Designing a minibinder for a grass Myb/SANT-like domain

The surface this binder covers is a patch of helices and neighbouring loops, part polar and part hydrophobic, on a Myb/SANT-like domain-containing protein from the grass family, Poaceae. The binder is a helical protein of 90 residues. Every structure and binding outcome here is a computed prediction, and none comes from an assay.

Target: MDNNSGKGGSTHASWTSAMSSFMLSHLANVVAGGTRTSSGFKAVHLNACARAVNERFNSTLTVEQIKNHLKTWQRKFSKINRLRKVSYAGWDEKNFIITLDDEHYNGYIEDHKADADYFNKPLAHYGNNLYV

Starting binder: MSIEELLEKFKNAPPDDFEELVRLMKRFLEVKNPDAEVVKVIIQKAAEVLEYLENGNFTEEQREELRELATKLVMKYIIYLEKLEEQEEQ

Co-folded model of the target and the binder:
Amino acid sequence: MDNNSGKGGSTHASWTSAMSSFMLSHLANVVAGGTRTSSGFKAVHLNACARAVNERFNSTLTVEQIKNHLKTWQRKFSKINRLRKVSYAGWDEKNFIITLDDEHYNGYIEDHKADADYFNKPLAHYGNNLYV
Amino acid sequence: MSIEELLEKFKNAPPDDFEELVRLMKRFLEVKNPDAEVVKVIIQKAAEVLEYLENGNFTEEQREELRELATKLVMKYIIYLEKLEEQEEQ
Repeated sequence: MDNNSGKGGSTHASWTSAMSSFMLSHLANVVAGGTRTSSGFKAVHLNACARAVNERFNSTLTVEQIKNHLKTWQRKFSKINRLRKVSYAGWDEKNFIITLDDEHYNGYIEDHKADADYFNKPLAHYGNNLYV
Repeated sequence: MSIEELLEKFKNAPPDDFEELVRLMKRFLEVKNPDAEVVKVIIQKAAEVLEYLENGNFTEEQREELRELATKLVMKYIIYLEKLEEQEEQ
């Protein structure tokens, strides 16, 4: 989406690490409470999450903003898990680095340029700043 | 140590015990193919860590490390649990 550049209005600009982790803790408790769903979170739970975040942080997030932020985190973790399985890739657990030697890295990114910044760097640098 | 023993230690770990929480969360990031009940406990405890985080007696460096680890656990295992439940429904 064009507004994922970090310049838009209220849709993307205001997520702090504390807001993100609070959102995730709320949704984690929904999952741990035994709710089973193959389609994600039900509207009642997303509405409750939005209210809780807004109350805790004096914000005005909509349910759609909650859903979009969650999707960003899901995409990030799914991408990391996929890239850890790339041929010849290794995983440095201590530093959270997906390792790939220069020869295989250069060959891989030739057809997967969007993945270039996920290798040979600590993934903490991709945390809350990775959008799109 | 068995996954059941690790899980019991994680459930009972004090929310302000930085060293124990880091150690256990790193171990659970490496666990392979846990069943759904184990996953739910991991998710619940990681959420507890995140909830306590801002009010806990941690340095900023400790707080950020706990946030990162607990966030990774929550996201990893929510996605994992959803996929596991989708397979059961098919």

Each variant is built on the current lead, the best design so far, and compared with it. Residues belong to the binder unless marked as the target's.

1. L50, in helix 3, rests against target S21 and S25. Would L50W be worth keeping? Prediction: No, binding declines sharply. The variant has no reliable placement on the target, probably because tryptophan is too bulky to fit against these small serines.

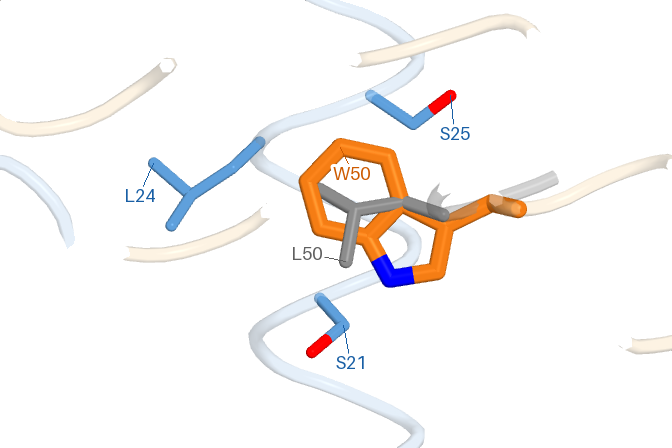
L50W beside target S21, L24 and S25, with the old side chain gray, the new one orange and target residues blue. Only one of the repeated predictions is pictured each time, with dashes for its possible hydrogen bonds; a bond that most other predictions lack is treated as absent in the text.

2. Q44, also in helix 3, touches target A32. What's the verdict on Q44E? Prediction: Indifferent, with no real change in binding. Glutamate keeps the contact, suggesting that similar shape matters more here than charge. The edit is not kept.

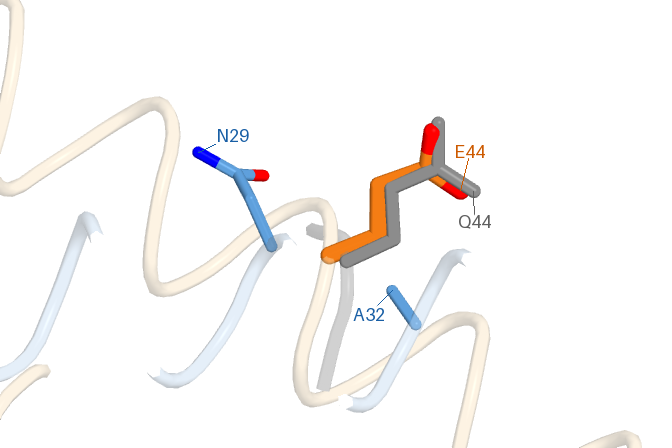
Q44E beside target N29 and A32.

3. A47 lies against target S25. Does A47S push affinity up or down? Prediction: Down. The binding arrangement becomes uncertain. This looks like a snug spot where an added hydroxyl would be buried without a good partner.

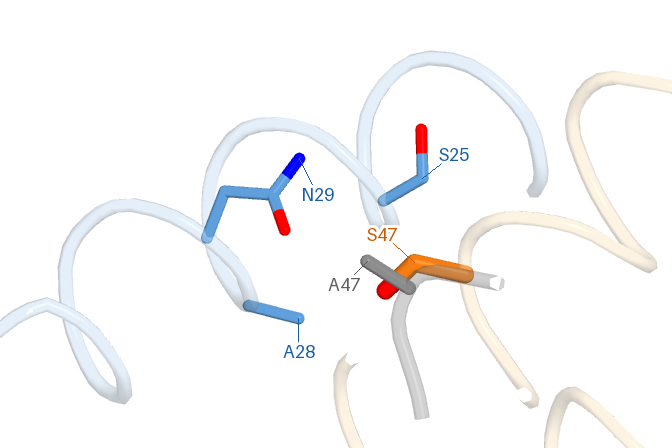
A47S beside target S25, A28 and N29.

4. M75, in helix 4, nestles among target L24, L70, W73, Q74 and F77. Would M75F be a gain or a loss? Prediction: A loss. No dependable complex emerges. Flexible methionine can follow an irregular hydrophobic pocket, while a rigid ring probably cannot.

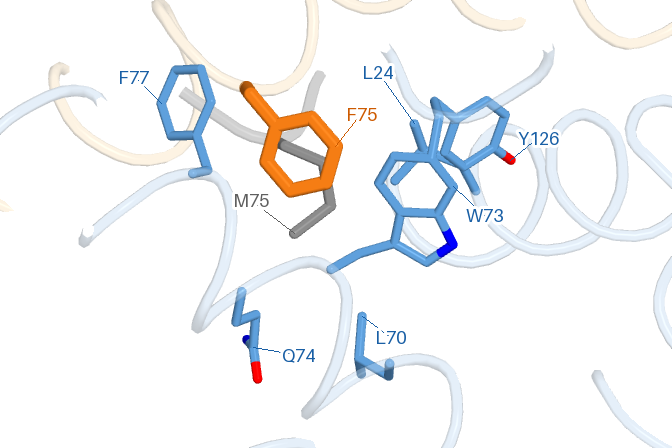
M75F among target L24, L70, W73, Q74, F77 and Y126.

5. E30 sits against the like-charged target E93, K40 grazes target A32, and R67 touches target S17 and S21. Does E30N+K40L+R67Y make a better or a worse binder? Prediction: A worse one. Its position on the target is unresolved, and no single edit can be blamed.

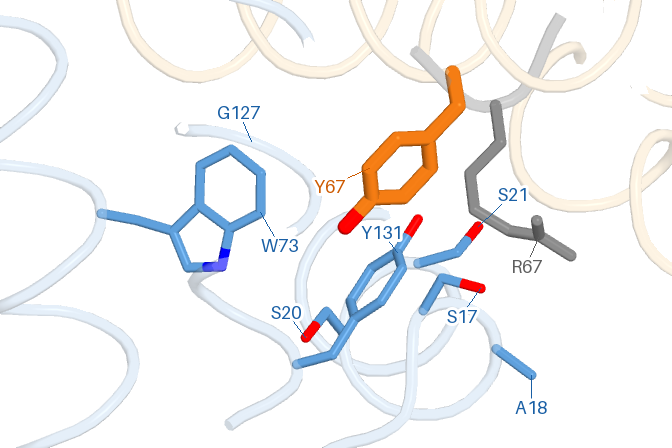
R67Y near target S17, S20, S21, W73 and Y131.

6. E30 and K40 still neighbour target E93 and A32, while E64, in helix 4, has no lasting partner. How does E30Q+K40R+E64N rate: helps, hurts or neutral? Prediction: It helps greatly, and becomes the current lead. Q30 touches target E93 without the charge clash, R40 settles against target A32, and N64 remains unengaged. Farther away, E82 and E85 gain hydrogen bonds to target T37 and R36, while M75 leaves target L24. Relief of repulsion is a plausible contributor, but the three edits share the credit.

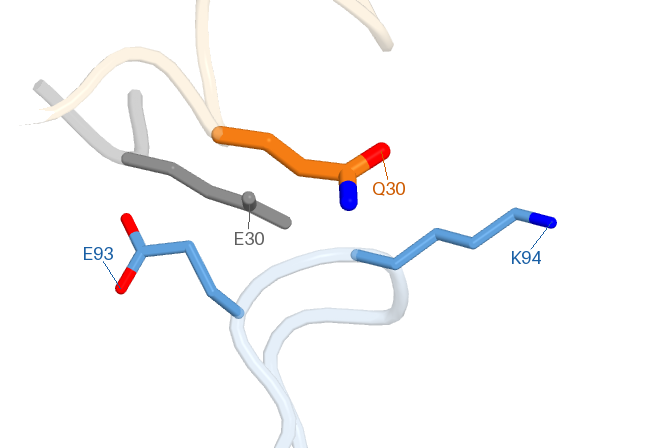
E30Q beside target E93 and K94.

7. P34 sits in a binder loop, with no regular target contact. Is P34N worth adopting? Prediction: No, binding declines steeply. N34 makes no steady contact either, but the hydrogen bonds to target T37 and R36 disappear and M75 shifts toward target L24 and L70. Proline may stiffen the loop and so position the helices, though the contacts alone cannot establish that.

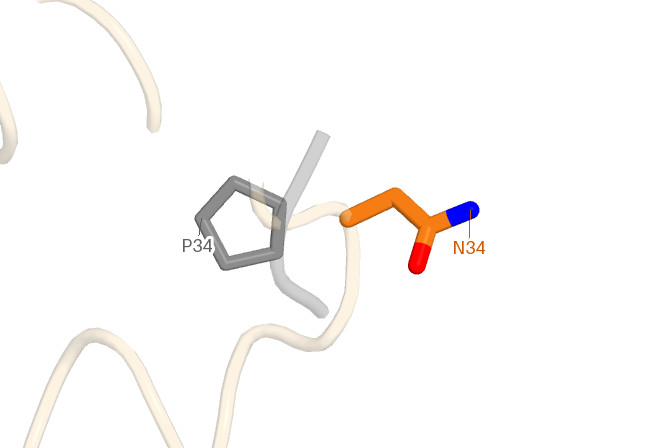
P34N, with the old binder overlaid on the new pose and no target residue near enough to draw.

8. R67 touches target S17 and S21 and hydrogen-bonds to the latter. What's the verdict on R67Y alone? Prediction: Favorable, with stronger binding, and this becomes the current lead. Tyrosine stays against both serines and also reaches target W73 and L130. That added hydrophobic packing seems to outweigh the hydrogen bonds lost here and at target residues 36–38. The same edit appeared in variant 5, so a losing combination can conceal a useful change.

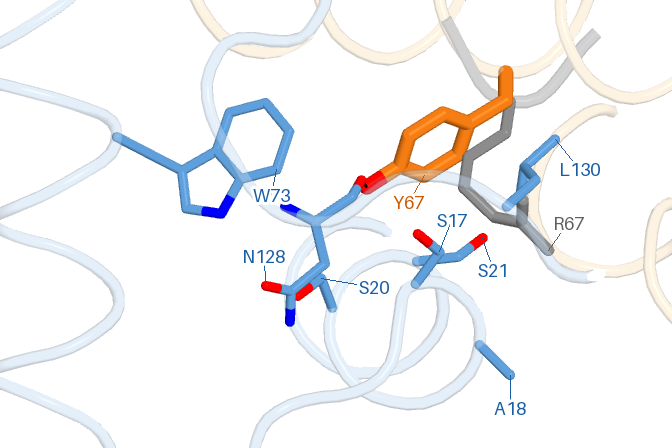
R67Y near target S17, S21, W73 and L130.

9. L53 touches target L130. E85 lies against target R36 and bonds to the backbone of target T37, while E89 forms a salt bridge with target R36 and a hydrogen bond with target S38. Does L53I+E85D+E89V move affinity up or down? Prediction: Down. I53 loses its contact and V89 only brushes target S38, although D85 keeps the backbone bond and gains a salt bridge to target R36. That arginine also ends up near the binder's like-charged R40. The new bridge apparently cannot cover the losses.

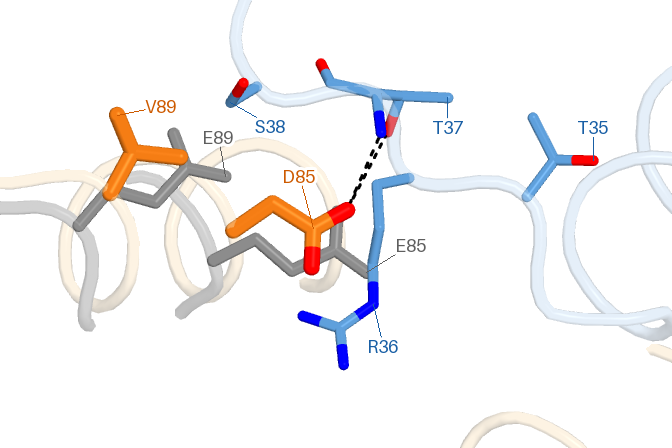
E85D+E89V beside target T35, R36, T37 and S38.

10. R40 and A47 meet target A32 and S25 respectively, and E60 skims target Y131 and V132. Is R40Q+A47L+E60D a gain or a loss? Prediction: A large loss, with no trustworthy docking. Crowding by leucine would fit the result for serine at position 47, but the other edits may contribute.

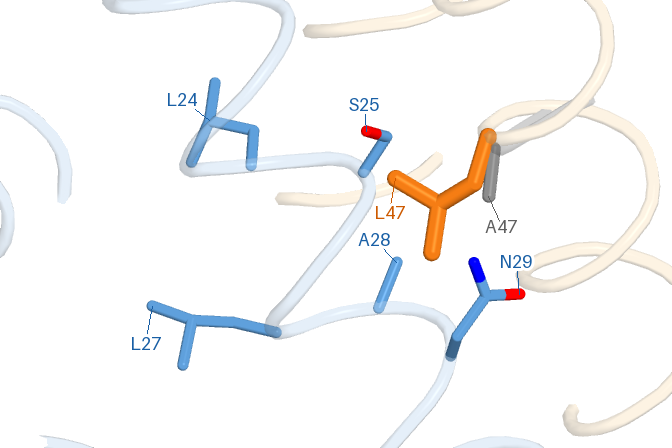
A47L near target L24, S25, A28 and N29, with the variant overlaid on the earlier pose.

11. E82 rests on target S38. Does E82A give a better or a worse binder? Prediction: Neither; it stays comparable and is not kept. Alanine makes only glancing contact with target T37 and S38, so the glutamate seems to add little in the current lead.

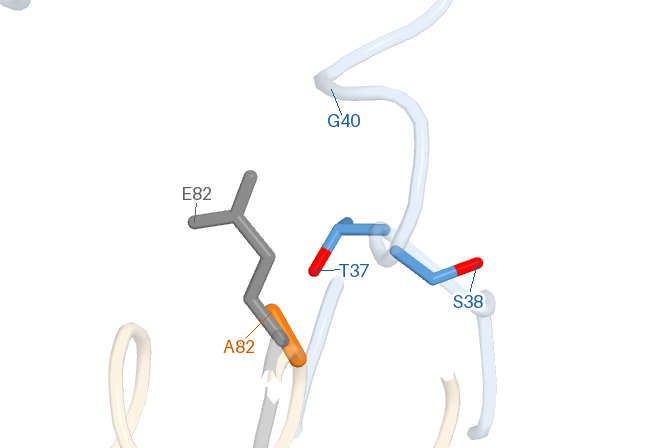
E82A beside target T37, S38 and G40.

12. E68 touches target A124. Does E68V help, hurt or do neither? Prediction: It hurts. Valine adds target F96, and nearby binder residues reach target H125 and Y126. However, L29 and Q30 leave target E93, and E85 stops resting on target R36. The extra hydrophobic contact may come at the price of a poorer overall fit.

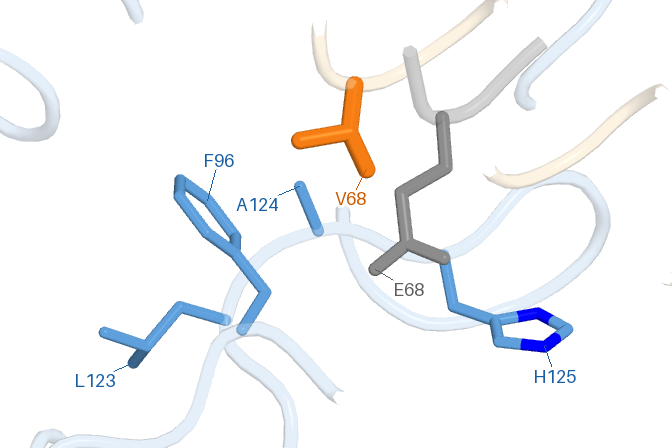
E68V near target F96, L123, A124 and H125.

13. L29 touches target E93, I79 lies on target F77, and E85 engages target R36 and T37. Would L29N+I79W+E85H be worth keeping? Prediction: No, binding declines. N29 disengages, and W79 exchanges its contact for faint ones with target T37, F41, L70 and Q74. H85 stays by target R36 but lacks the backbone bond, while E88 loses its salt bridge to that arginine and E89 its bond to target S38. Any of these losses could matter.

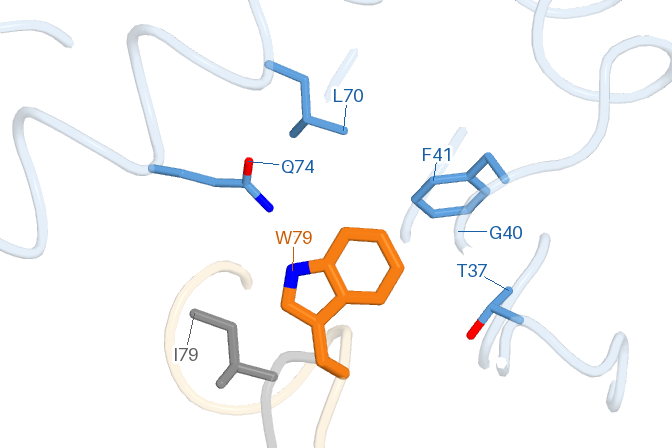
I79W near target T37, F41, L70 and Q74, with the old binder overlaid on the new pose.

14. L50 touches target S25 and bonds through its backbone to target S21, E60 grazes target Y131 and V132, and I79 meets target F77. What's the verdict on L50M+E60D+I79K? Prediction: Unfavorable, with much weaker binding. No clear bound arrangement is found. Putting a charge against a phenylalanine is one suspect, though it is not tested alone.

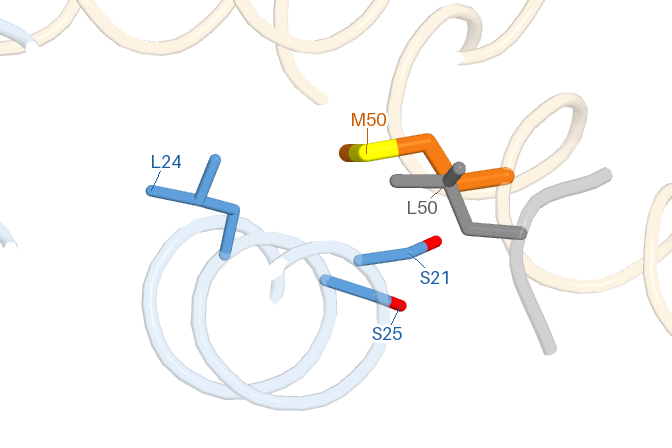
L50M beside target S21, L24 and S25.

15. K76 lies along target F77, E85 engages target R36 and T37, and E86 touches target S38. Does K76E+E85R+E86I send affinity up or down? Prediction: Far down. The binder's placement becomes doubtful. R85 could repel target R36, but the other charge changes cloud the explanation.

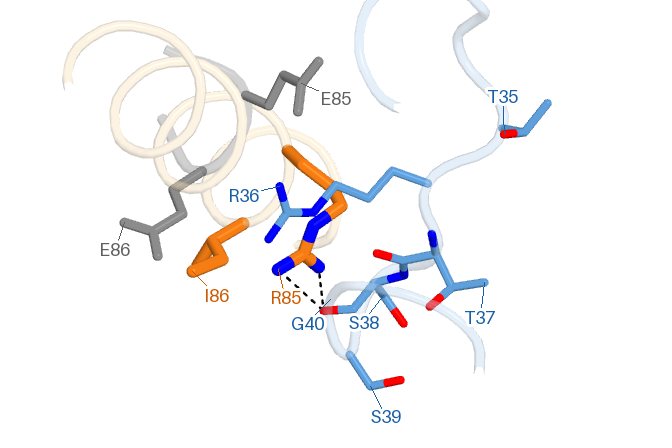
E85R+E86I beside target R36, T37, S38 and S39.

16. E68 still contacts target A124. Would E68S be a gain or a loss? Prediction: Neither, and it is not kept. Serine touches target F96 instead. As with valine, the binder gains contacts at target H125 and Y126 and loses them at target E93, so that shift alone cannot explain valine's result. Here E85 stays on target R36, which may account for the difference.

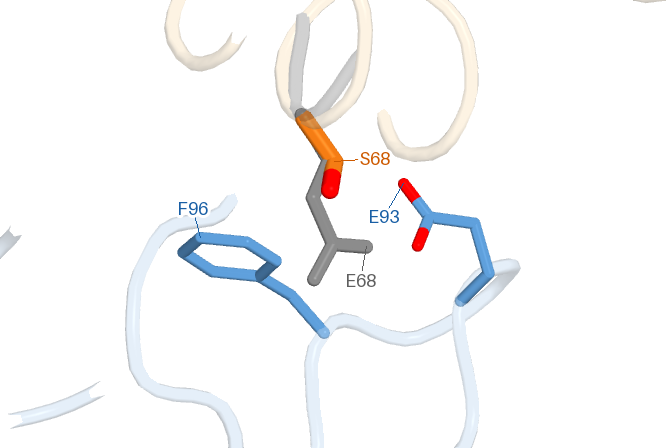
E68S near target E93 and F96, with the old binder overlaid on the new pose.

17. L29 and R40 touch target E93 and A32 respectively, and E60 brushes target Y131 and V132. Does L29V+R40L+E60L make a better or a worse binder? Prediction: A much worse one, with no convincing complex. Every variant with leucine or glutamine at position 40 fares badly, but always alongside other edits, so the cause stays open.

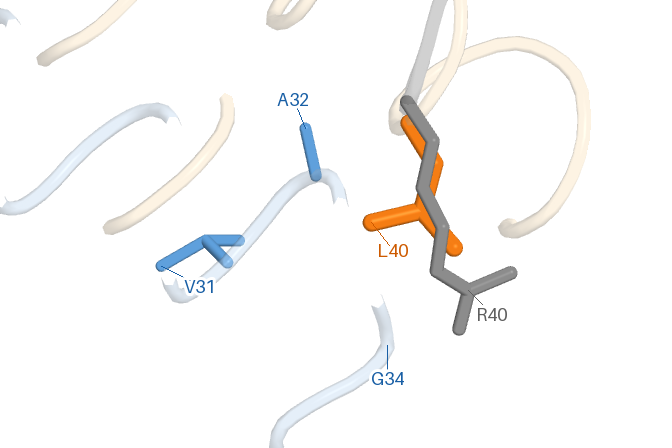
R40L near target V31, A32 and G34, with the variant overlaid on the earlier pose.

The best design is variant 8, carrying E30Q+K40R+E64N+R67Y. It is predicted to bind far better than the starting binder, with a confidently modelled interface.

Final binder: MSIEELLEKFKNAPPDDFEELVRLMKRFLQVKNPDAEVVRVIIQKAAEVLEYLENGNFTEEQRNELYELATKLVMKYIIYLEKLEEQEEQ

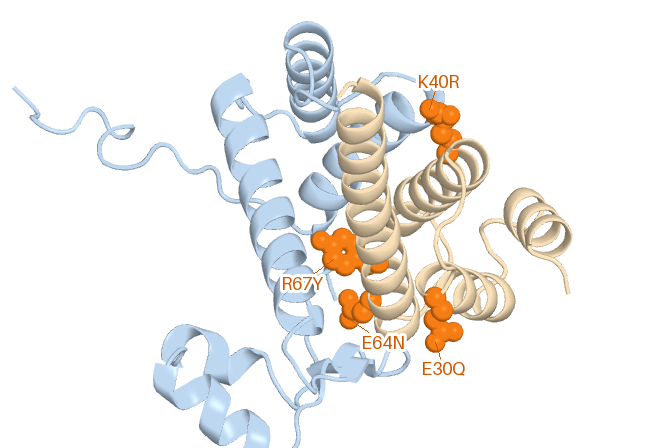
The final complex, with the target pale blue, the binder pale orange and the side chains that differ from the start as orange spheres.

What does this target want? The predictions favor close packing by binder helices 3 and 4. That means small A47 and medium-sized L50 against target S25, flexible M75 among target W73, Q74 and F77, and aromatic Y67 reaching target W73 and L130. I43, T71, V74, I78 and I79 fill out the modelled core, though none is tested alone.

At the edges, the predictions favor neutral Q30 beside target E93, together with R40 and N64, and acidic side chains at 85, 88 and 89 facing target R36. Both preferences rest on combined edits. Position 44 tolerates glutamate, 68 serine and 82 alanine, without predicted benefit. The changes to avoid are a bulky ring at 50 or 75, a side chain beyond alanine at 47, valine at 68, and losing the loop proline at 34.